# Reshaping a nanobody against a TetR/AcrR family regulator

An arginine stood out from a helix of the target, among small side chains and beside a hydrophobic patch, offering a binder a charged anchor. The target was an actinomycete protein containing a TetR/AcrR family C-terminal ligand-binding domain, and the binder was a 116-residue nanobody. All structures and binding outcomes here were computed, and none was measured.

Target sequence: MAAYRRLATTAPLPDTGTLRGDVLELLRGANRHWSSPLGAILRELLSAAGGATDFLAQLQDRSGEAAAAPWLTVLGRAVARGEVAPEALHPRVATVAVVLLRNEFVVRGVPTAPDDVLVEITDEVYLPLVRSRGTAPG

Starting nanobody: EVQLQASGGGLVQAGGSLRLSCAASRSILGFILMGWYRQAPGKQRELVASIVNDGTTFYPDSVKGRFAISRDNAENTVYLQMNSLKPEDTAVYYCNTYTFRGGNFWGQGTQVTVSS

Predicted structure:
Amino acid sequence: MAAYRRLATTAPLPDTGTLRGDVLELLRGANRHWSSPLGAILRELLSAAGGATDFLAQLQDRSGEAAAAPWLTVLGRAVARGEVAPEALHPRVATVAVVLLRNEFVVRGVPTAPDDVLVEITDEVYLPLVRSRGTAPG
Amino acid sequence: EVQLQASGGGLVQAGGSLRLSCAASRSILGFILMGWYRQAPGKQRELVASIVNDGTTFYPDSVKGRFAISRDNAENTVYLQMNSLKPEDTAVYYCNTYTFRGGNFWGQGTQVTVSS
């Protein structure tokens, strides 16, 4: 655990200059993580915890806010540079892409997601959702 | 709930400087994006500075080089340093934040008046 934590704490967030580029890089990173030996262990724990409600809640609490922070930061930069409206800054909106990717591993059982699936999630779901937030009537 | 208190407005001569403060009722480590907006009478509210939780800042061309946003995590305060002020900068200035929990909060306005 200590060796994995040291390796994980030095990776910077993507800064490609566009929201699309940053989201794709975040998805590619998440794909590598879920495809790794540590990712496989986590999927086993989540599968086993389906009958152990307290254990599952503790795992989700510890990882939930930390998992959302990179997505909200990348989205916050896109808002700050005027690429999308500030109404897009919502945790459910920011994390929809990684939730869809997690479904590939947890429900469909893939060993890794093909990159064209990551592109599809980004272009067909994430970007249309985020961009629609700026036209709220109120 | 987050409360924001904007202060530091006032009357200043053209070419002068002012520093606005936005004090938060909670730790600003919970903020994704904090911004300063201004609204002159009869105009739309416009962004004049923003800072992301990673320290990245953005400014529109109208204030770039003259305005600087910064934060003090220990005092839970975000600042707007306004230099080389022009009469066109006359407006009510508001601070705003978006939090990691999805909340959006606005401070009360503070009047800035720049005389010629």

Numbering runs sequentially along each chain, not by an antibody scheme. The arginine, target Arg77, faced the binder's CDR2 loop, while CDR1 and CDR3 covered target Leu72 and Leu89. Each candidate was built on, and compared with, the best design so far, called the template.

## D54Y and Y98F

Binder Asp54 formed a salt bridge with target Arg77, and Tyr98 lay against target Pro86 and Leu89. Our model estimated that these substitutions greatly diminished binding. No reliable pose emerged. Losing the salt bridge plausibly cost more than losing a hydroxyl, although neither was tested alone.

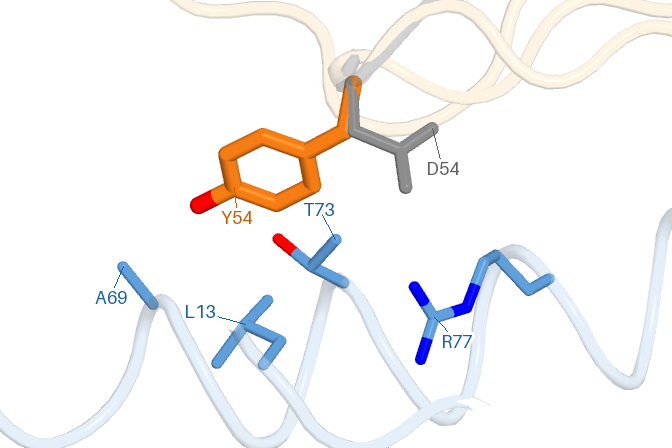
D54Y overlaid on the template pose near target Thr73 and Arg77, with the old side chain gray, the new orange and target residues blue. The close-ups each come from a single predicted structure, whose polar contacts are dashed; the text follows the consensus of the predictions, so the two can differ.

## N53Y and F58W

Binder Asn53 hydrogen-bonded to target Thr73, and Phe58 rested on target Ala80 and Arg81. With both enlarged, predicted affinity fell sharply. The binder could not be placed with confidence, perhaps because the larger rings lacked room along the helix.

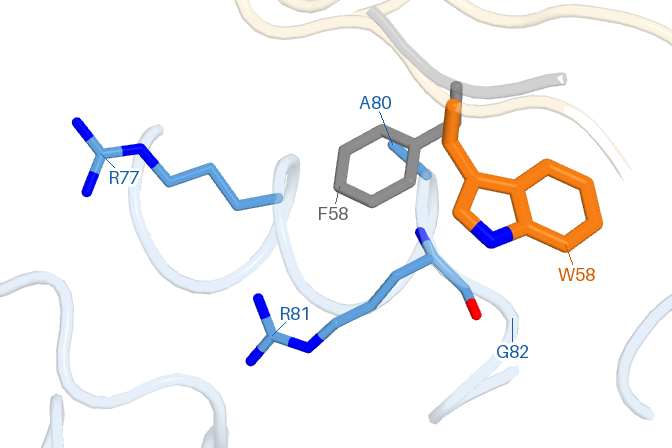
F58W beside target Arg77, Ala80 and Arg81.

## V52S, N53Q and F58Y

Binder Val52 sat against target Gly76 and Arg77, Asn53 against Thr73, and Phe58 against Ala80 and Arg81. With these substitutions, the modelled binder appeared to bind far less tightly. Its position was uncertain. Glycine leaves a shallow hollow on a helix, which valine may have filled better than polar serine.

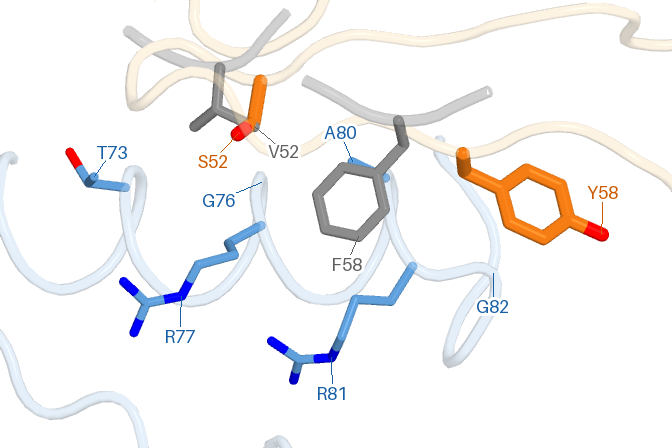
F58Y and V52S near target Gly76, Arg77, Ala80 and Arg81.

## I32Q, N53L and D54N

Binder Ile32 touched target Leu72 and Leu89, while Asn53 and Asp54 held target Thr73 and Arg77. This candidate was predicted to underperform the template. The pose shifted: Gln32 met target Glu65 and Ala68, Leu53 had no lasting partner, and Asn54 touched target Ala69 and hydrogen-bonded to Thr73. Removing hydrophobic and charged anchors together probably let the binder slide.

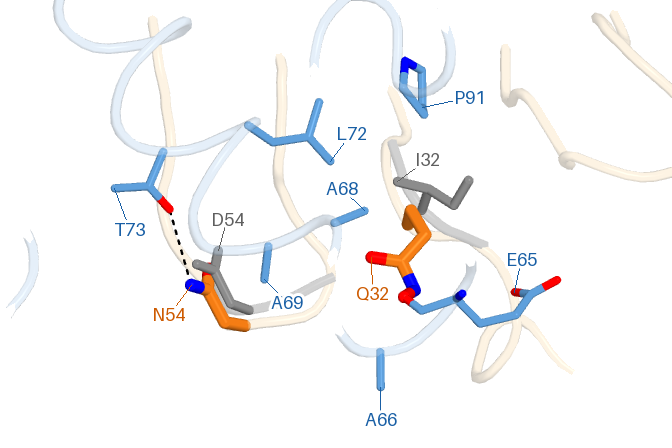
I32Q and D54N near target Glu65, Ala68, Ala69 and Thr73, with the old binder overlaid on the new pose.

## Y98H and R101K

Binder Tyr98 contacted target Pro86 and Leu89, and Arg101 formed a salt bridge with target Glu65. Our model estimated that the pair boosted binding, and this candidate became the template. His98 kept both contacts, while Lys101 only grazed target Glu65 and Pro91. That salt bridge was apparently dispensable, but the contacts did not explain the gain.

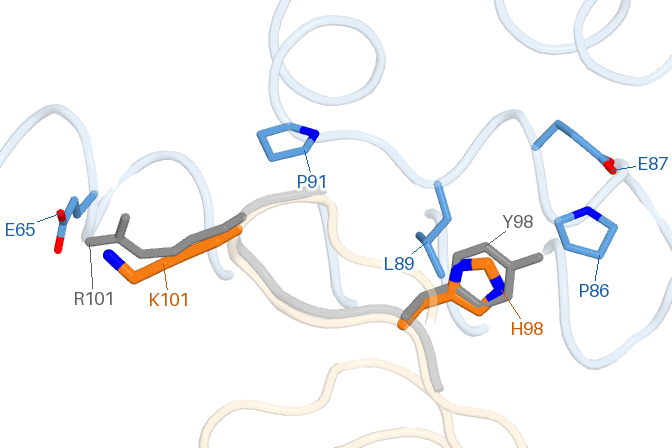
Y98H and R101K near target Glu65, Pro86, Leu89 and Pro91.

## F58D and G102N

Binder Phe58 covered target Ala80 and Arg81, and Gly102 skimmed target His90 and Pro91. When these substitutions went in, computed affinity dropped steeply. Asp58 kept the same neighbours and Asn102 pressed closer to the target loop. Short, charged aspartate may have covered the helix poorly, or CDR3 may have needed glycine's flexibility.

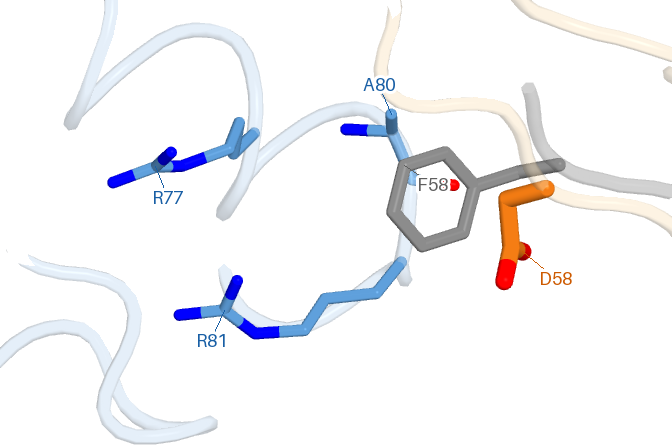
F58D beside target Arg77, Ala80 and Arg81.

## S50D and F58L

Binder Ser50 just reached target Ala80, which Phe58 contacted along with Arg81. With this pair, the binder appeared to bind less tightly in the model. Both positions kept their partners, so contacts alone gave no explanation. An unpaired charge on Asp50 was one possible cost.

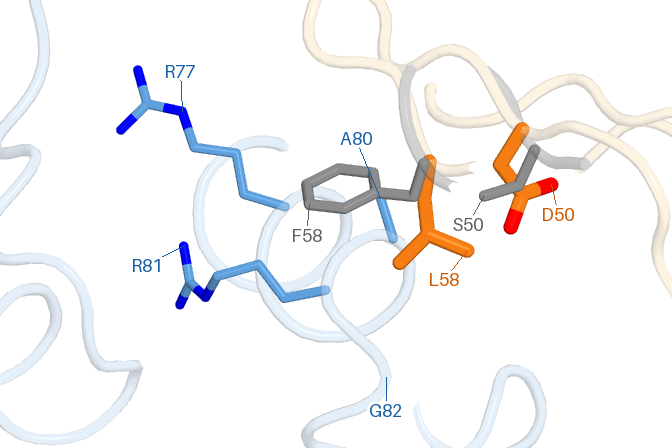
F58L and S50D near target Ala80 and Arg81.

## L33I and V52F

Binder Leu33 nestled against target Val79 and Leu89, and Val52 against target Gly76 and Arg77. The candidate was predicted to fall far short of the template and found no convincing pose. Phenylalanine was probably too bulky so near the helix, though isoleucine's branching could also have hurt.

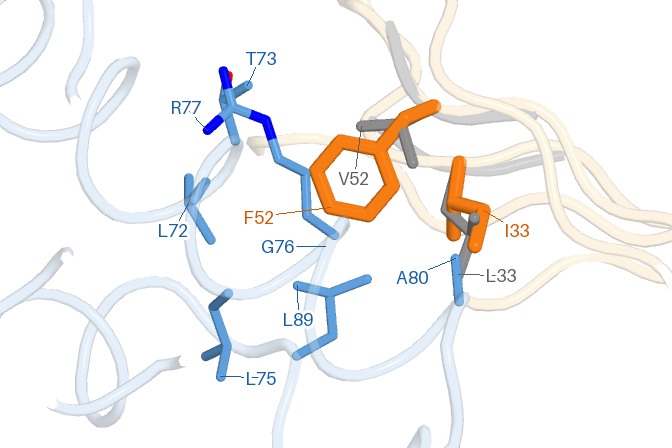
V52F and L33I overlaid on the template pose near target Gly76, Arg77 and Leu89.

## S50P and H98S

Binder Ser50 brushed target Ala80, and His98 leaned on target Pro86 and Leu89. Our model estimated that the substitutions diminished binding. In an altered pose, Pro50 grazed target Leu89 and Ser98 met target Pro91. Serine may have been too small to replace the ring, and proline may have distorted its strand.

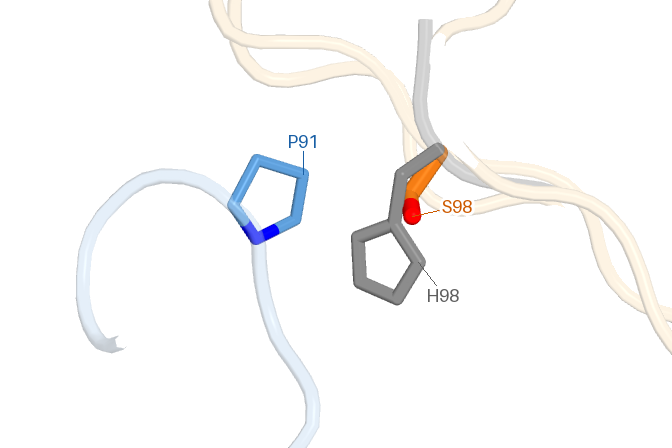
H98S near target Pro91, with the old binder overlaid on the new pose.

## I32V, N53K and F58N

Binder Ile32 spanned target Leu72 and Leu89, Asn53 bonded to Thr73, and Phe58 covered Ala80 and Arg81. With all three replaced, predicted affinity fell heavily. Val32 retained only Leu72, Lys53 made no stable contact, and Asn58 hydrogen-bonded to the Ala80 backbone but lost Arg81. The new bond apparently could not repay those losses.

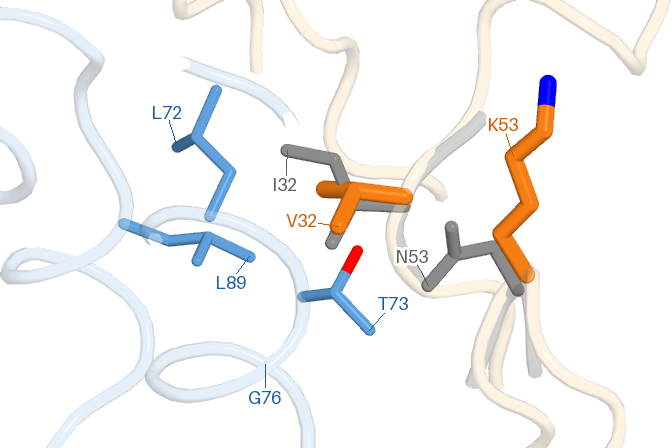
I32V and N53K near target Leu72, Thr73 and Leu89.

## L33W, S50L and D54T

Binder Leu33 contacted target Val79 and Leu89, Ser50 lay at the edge of target Ala80, and Asp54 paired with target Arg77. The substituted binder was predicted to bind much less tightly. No dependable pose formed, plausibly because added bulk coincided with loss of the salt bridge.

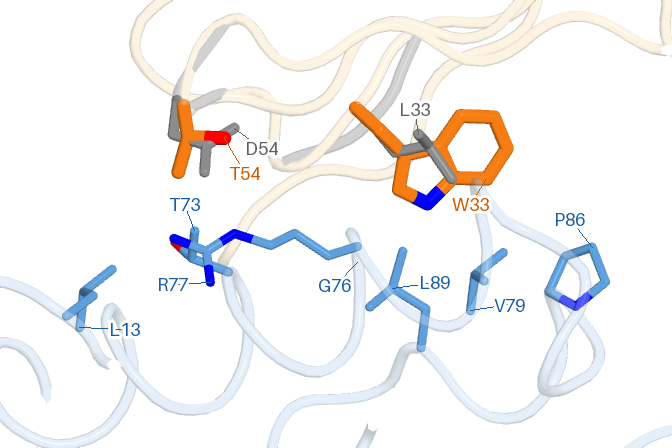
L33W and D54T overlaid on the template pose near target Thr73, Arg77, Val79 and Leu89.

## N53F, D54K and F100W

Binder Asn53 and Asp54 engaged target Thr73 and Arg77, while Phe100 lay on target Ala69 and Leu72. In the model, this candidate underperformed the template by a wide margin. Its placement was unresolved. Phe53 could not supply the side-chain hydrogen bond, and Lys54 would likely repel Arg77.

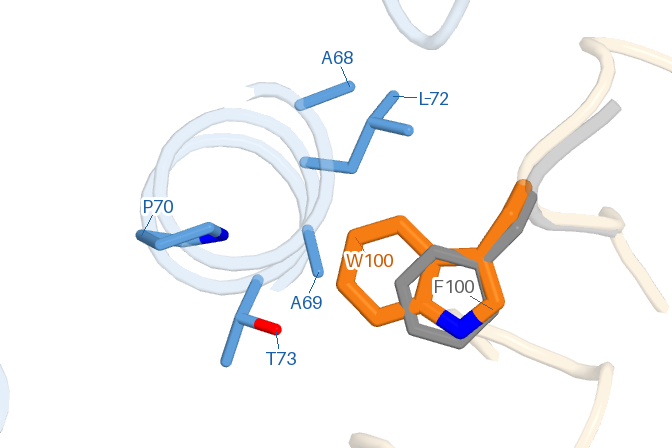
F100W overlaid on the template pose near target Ala69 and Leu72.

## L33W and G102L

Binder Leu33 sat against target Val79 and Leu89, and Gly102 lightly touched target His90 and Pro91. Our model estimated that enlarging both severely weakened binding. It gave no trustworthy pose, which suggested crowding at one or both positions.

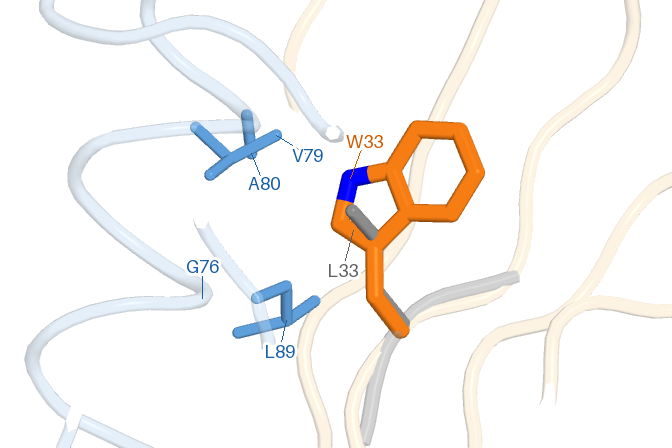
L33W overlaid on the template pose near target Val79 and Leu89.

## I32V and N53D

Binder Ile32 touched target Leu72 and Leu89, and Asn53 hydrogen-bonded to target Thr73. When the pair went in, predicted affinity rose, and both substitutions joined the template. Val32 reached both leucines and Asp53 kept the bond. Aspartate preserves asparagine's shape, and its charge may have strengthened that bond or suited nearby target Arg77, though valine's share was unknown.

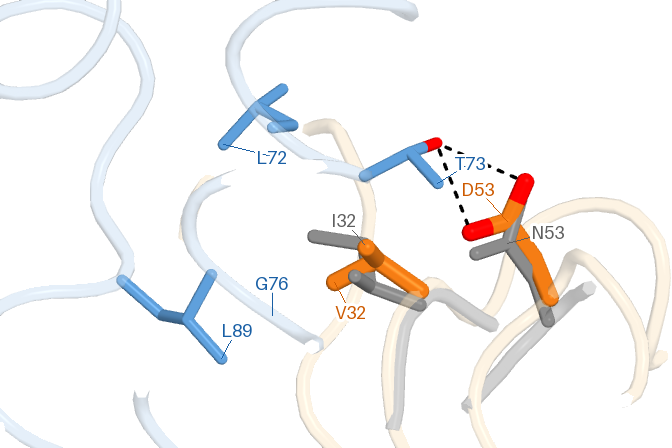
I32V and N53D near target Leu72, Thr73 and Leu89.

## F58E, G103R and N104S

Binder Phe58 rested on target Ala80 and Arg81, whereas binder Gly103 and Asn104 had no consistent target contact. With these substitutions, the modelled binder appeared to bind more tightly, and all three were carried forward. Glu58 kept both partners, and Arg103 and Ser104 gained none. Glutamate, longer than aspartate, may have covered Ala80 while bringing negative charge near Arg81, although no salt bridge was seen.

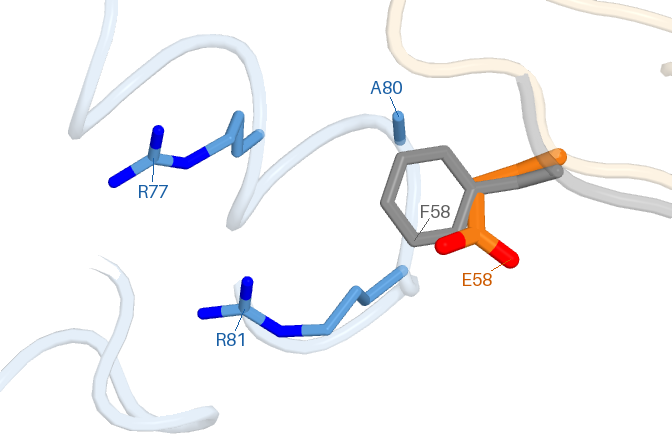
F58E beside target Arg77, Ala80 and Arg81.

## E58F and K101S

Binder Glu58 lay on target Ala80 and Arg81, and Lys101 now skimmed target His90 and Pro91. The candidate was predicted to trail far behind the template. Phe58 touched the same residues, and Ser101 grazed only Pro91. This supported a role for glutamate's charge, but the loss of lysine could also have mattered.

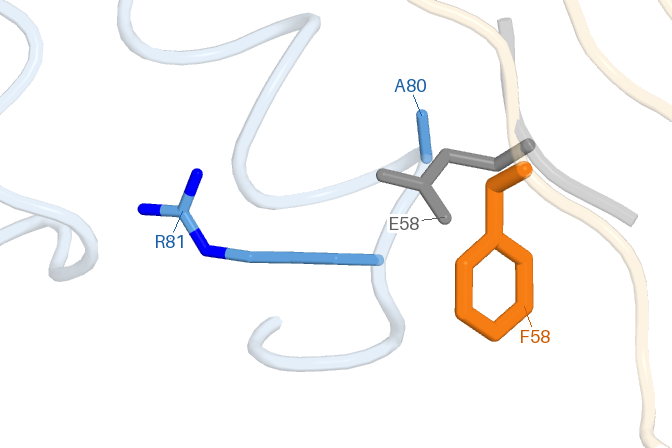
E58F beside target Ala80 and Arg81.

## T56N and F100W

Binder Thr56 pressed on target Arg77, and Phe100 on target Ala69 and Leu72. Our model estimated that these substitutions diminished binding. Asn56 scarcely reached Arg77, while Trp100 kept both partners. Looser packing around the arginine or an oversized ring may have been responsible.

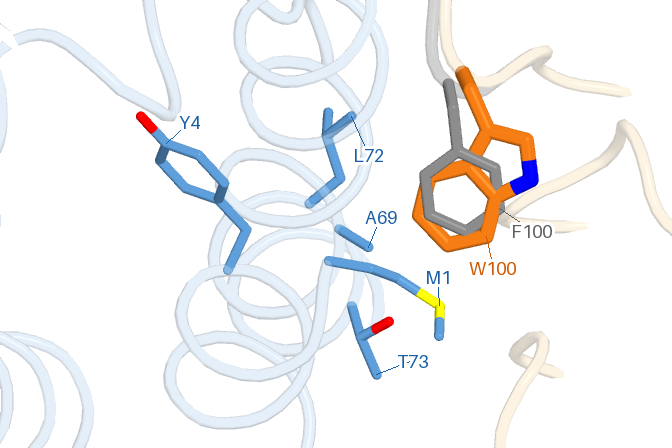
F100W near target Ala69, Leu72 and Thr73.

## The resulting design

The best design carried I32V, N53D, F58E, Y98H, R101K, G103R and N104S. It was predicted to bind far better than the starting nanobody, through a confidently modelled interface.

Final nanobody: EVQLQASGGGLVQAGGSLRLSCAASRSILGFVLMGWYRQAPGKQRELVASIVDDGTTEYPDSVKGRFAISRDNAENTVYLQMNSLKPEDTAVYYCNTHTFKGRSFWGQGTQVTVSS

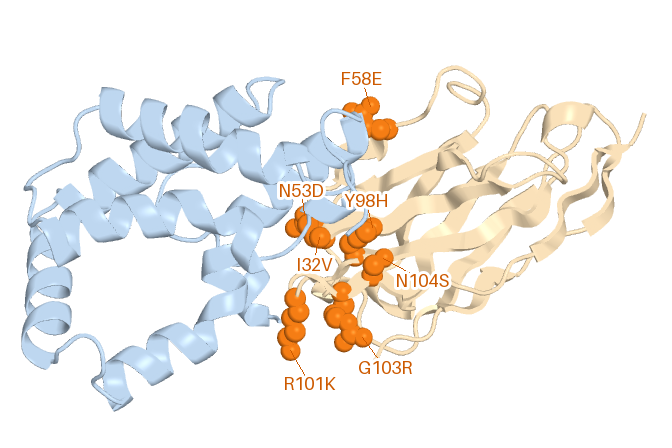
The final complex, with the target pale blue, the binder pale orange and the substituted side chains as orange spheres.

## What this target wanted

Along the target helix, the predictions favored an acidic CDR2: Asp53 hydrogen-bonded to target Thr73, Asp54 paired with target Arg77, and Glu58 lay across target Ala80 and Arg81. Compact binder Val52 and Thr56 completed the packing around Arg77.

On the hydrophobic patch, they favored modest aliphatic side chains at binder positions 32 and 33, against target Leu72, Val79 and Leu89. Medium-sized rings flanked these, with His98 on target Pro86 and Leu89 and Phe100 on target Ala69 and Leu72.

The predictions disfavored candidates that put large aromatics at binder positions 33, 52 or 53, removed the charge at 54, placed tryptophan at 100, or replaced Ser50 or Gly102. Because substitutions always came in groups, each single-position preference remained an inference.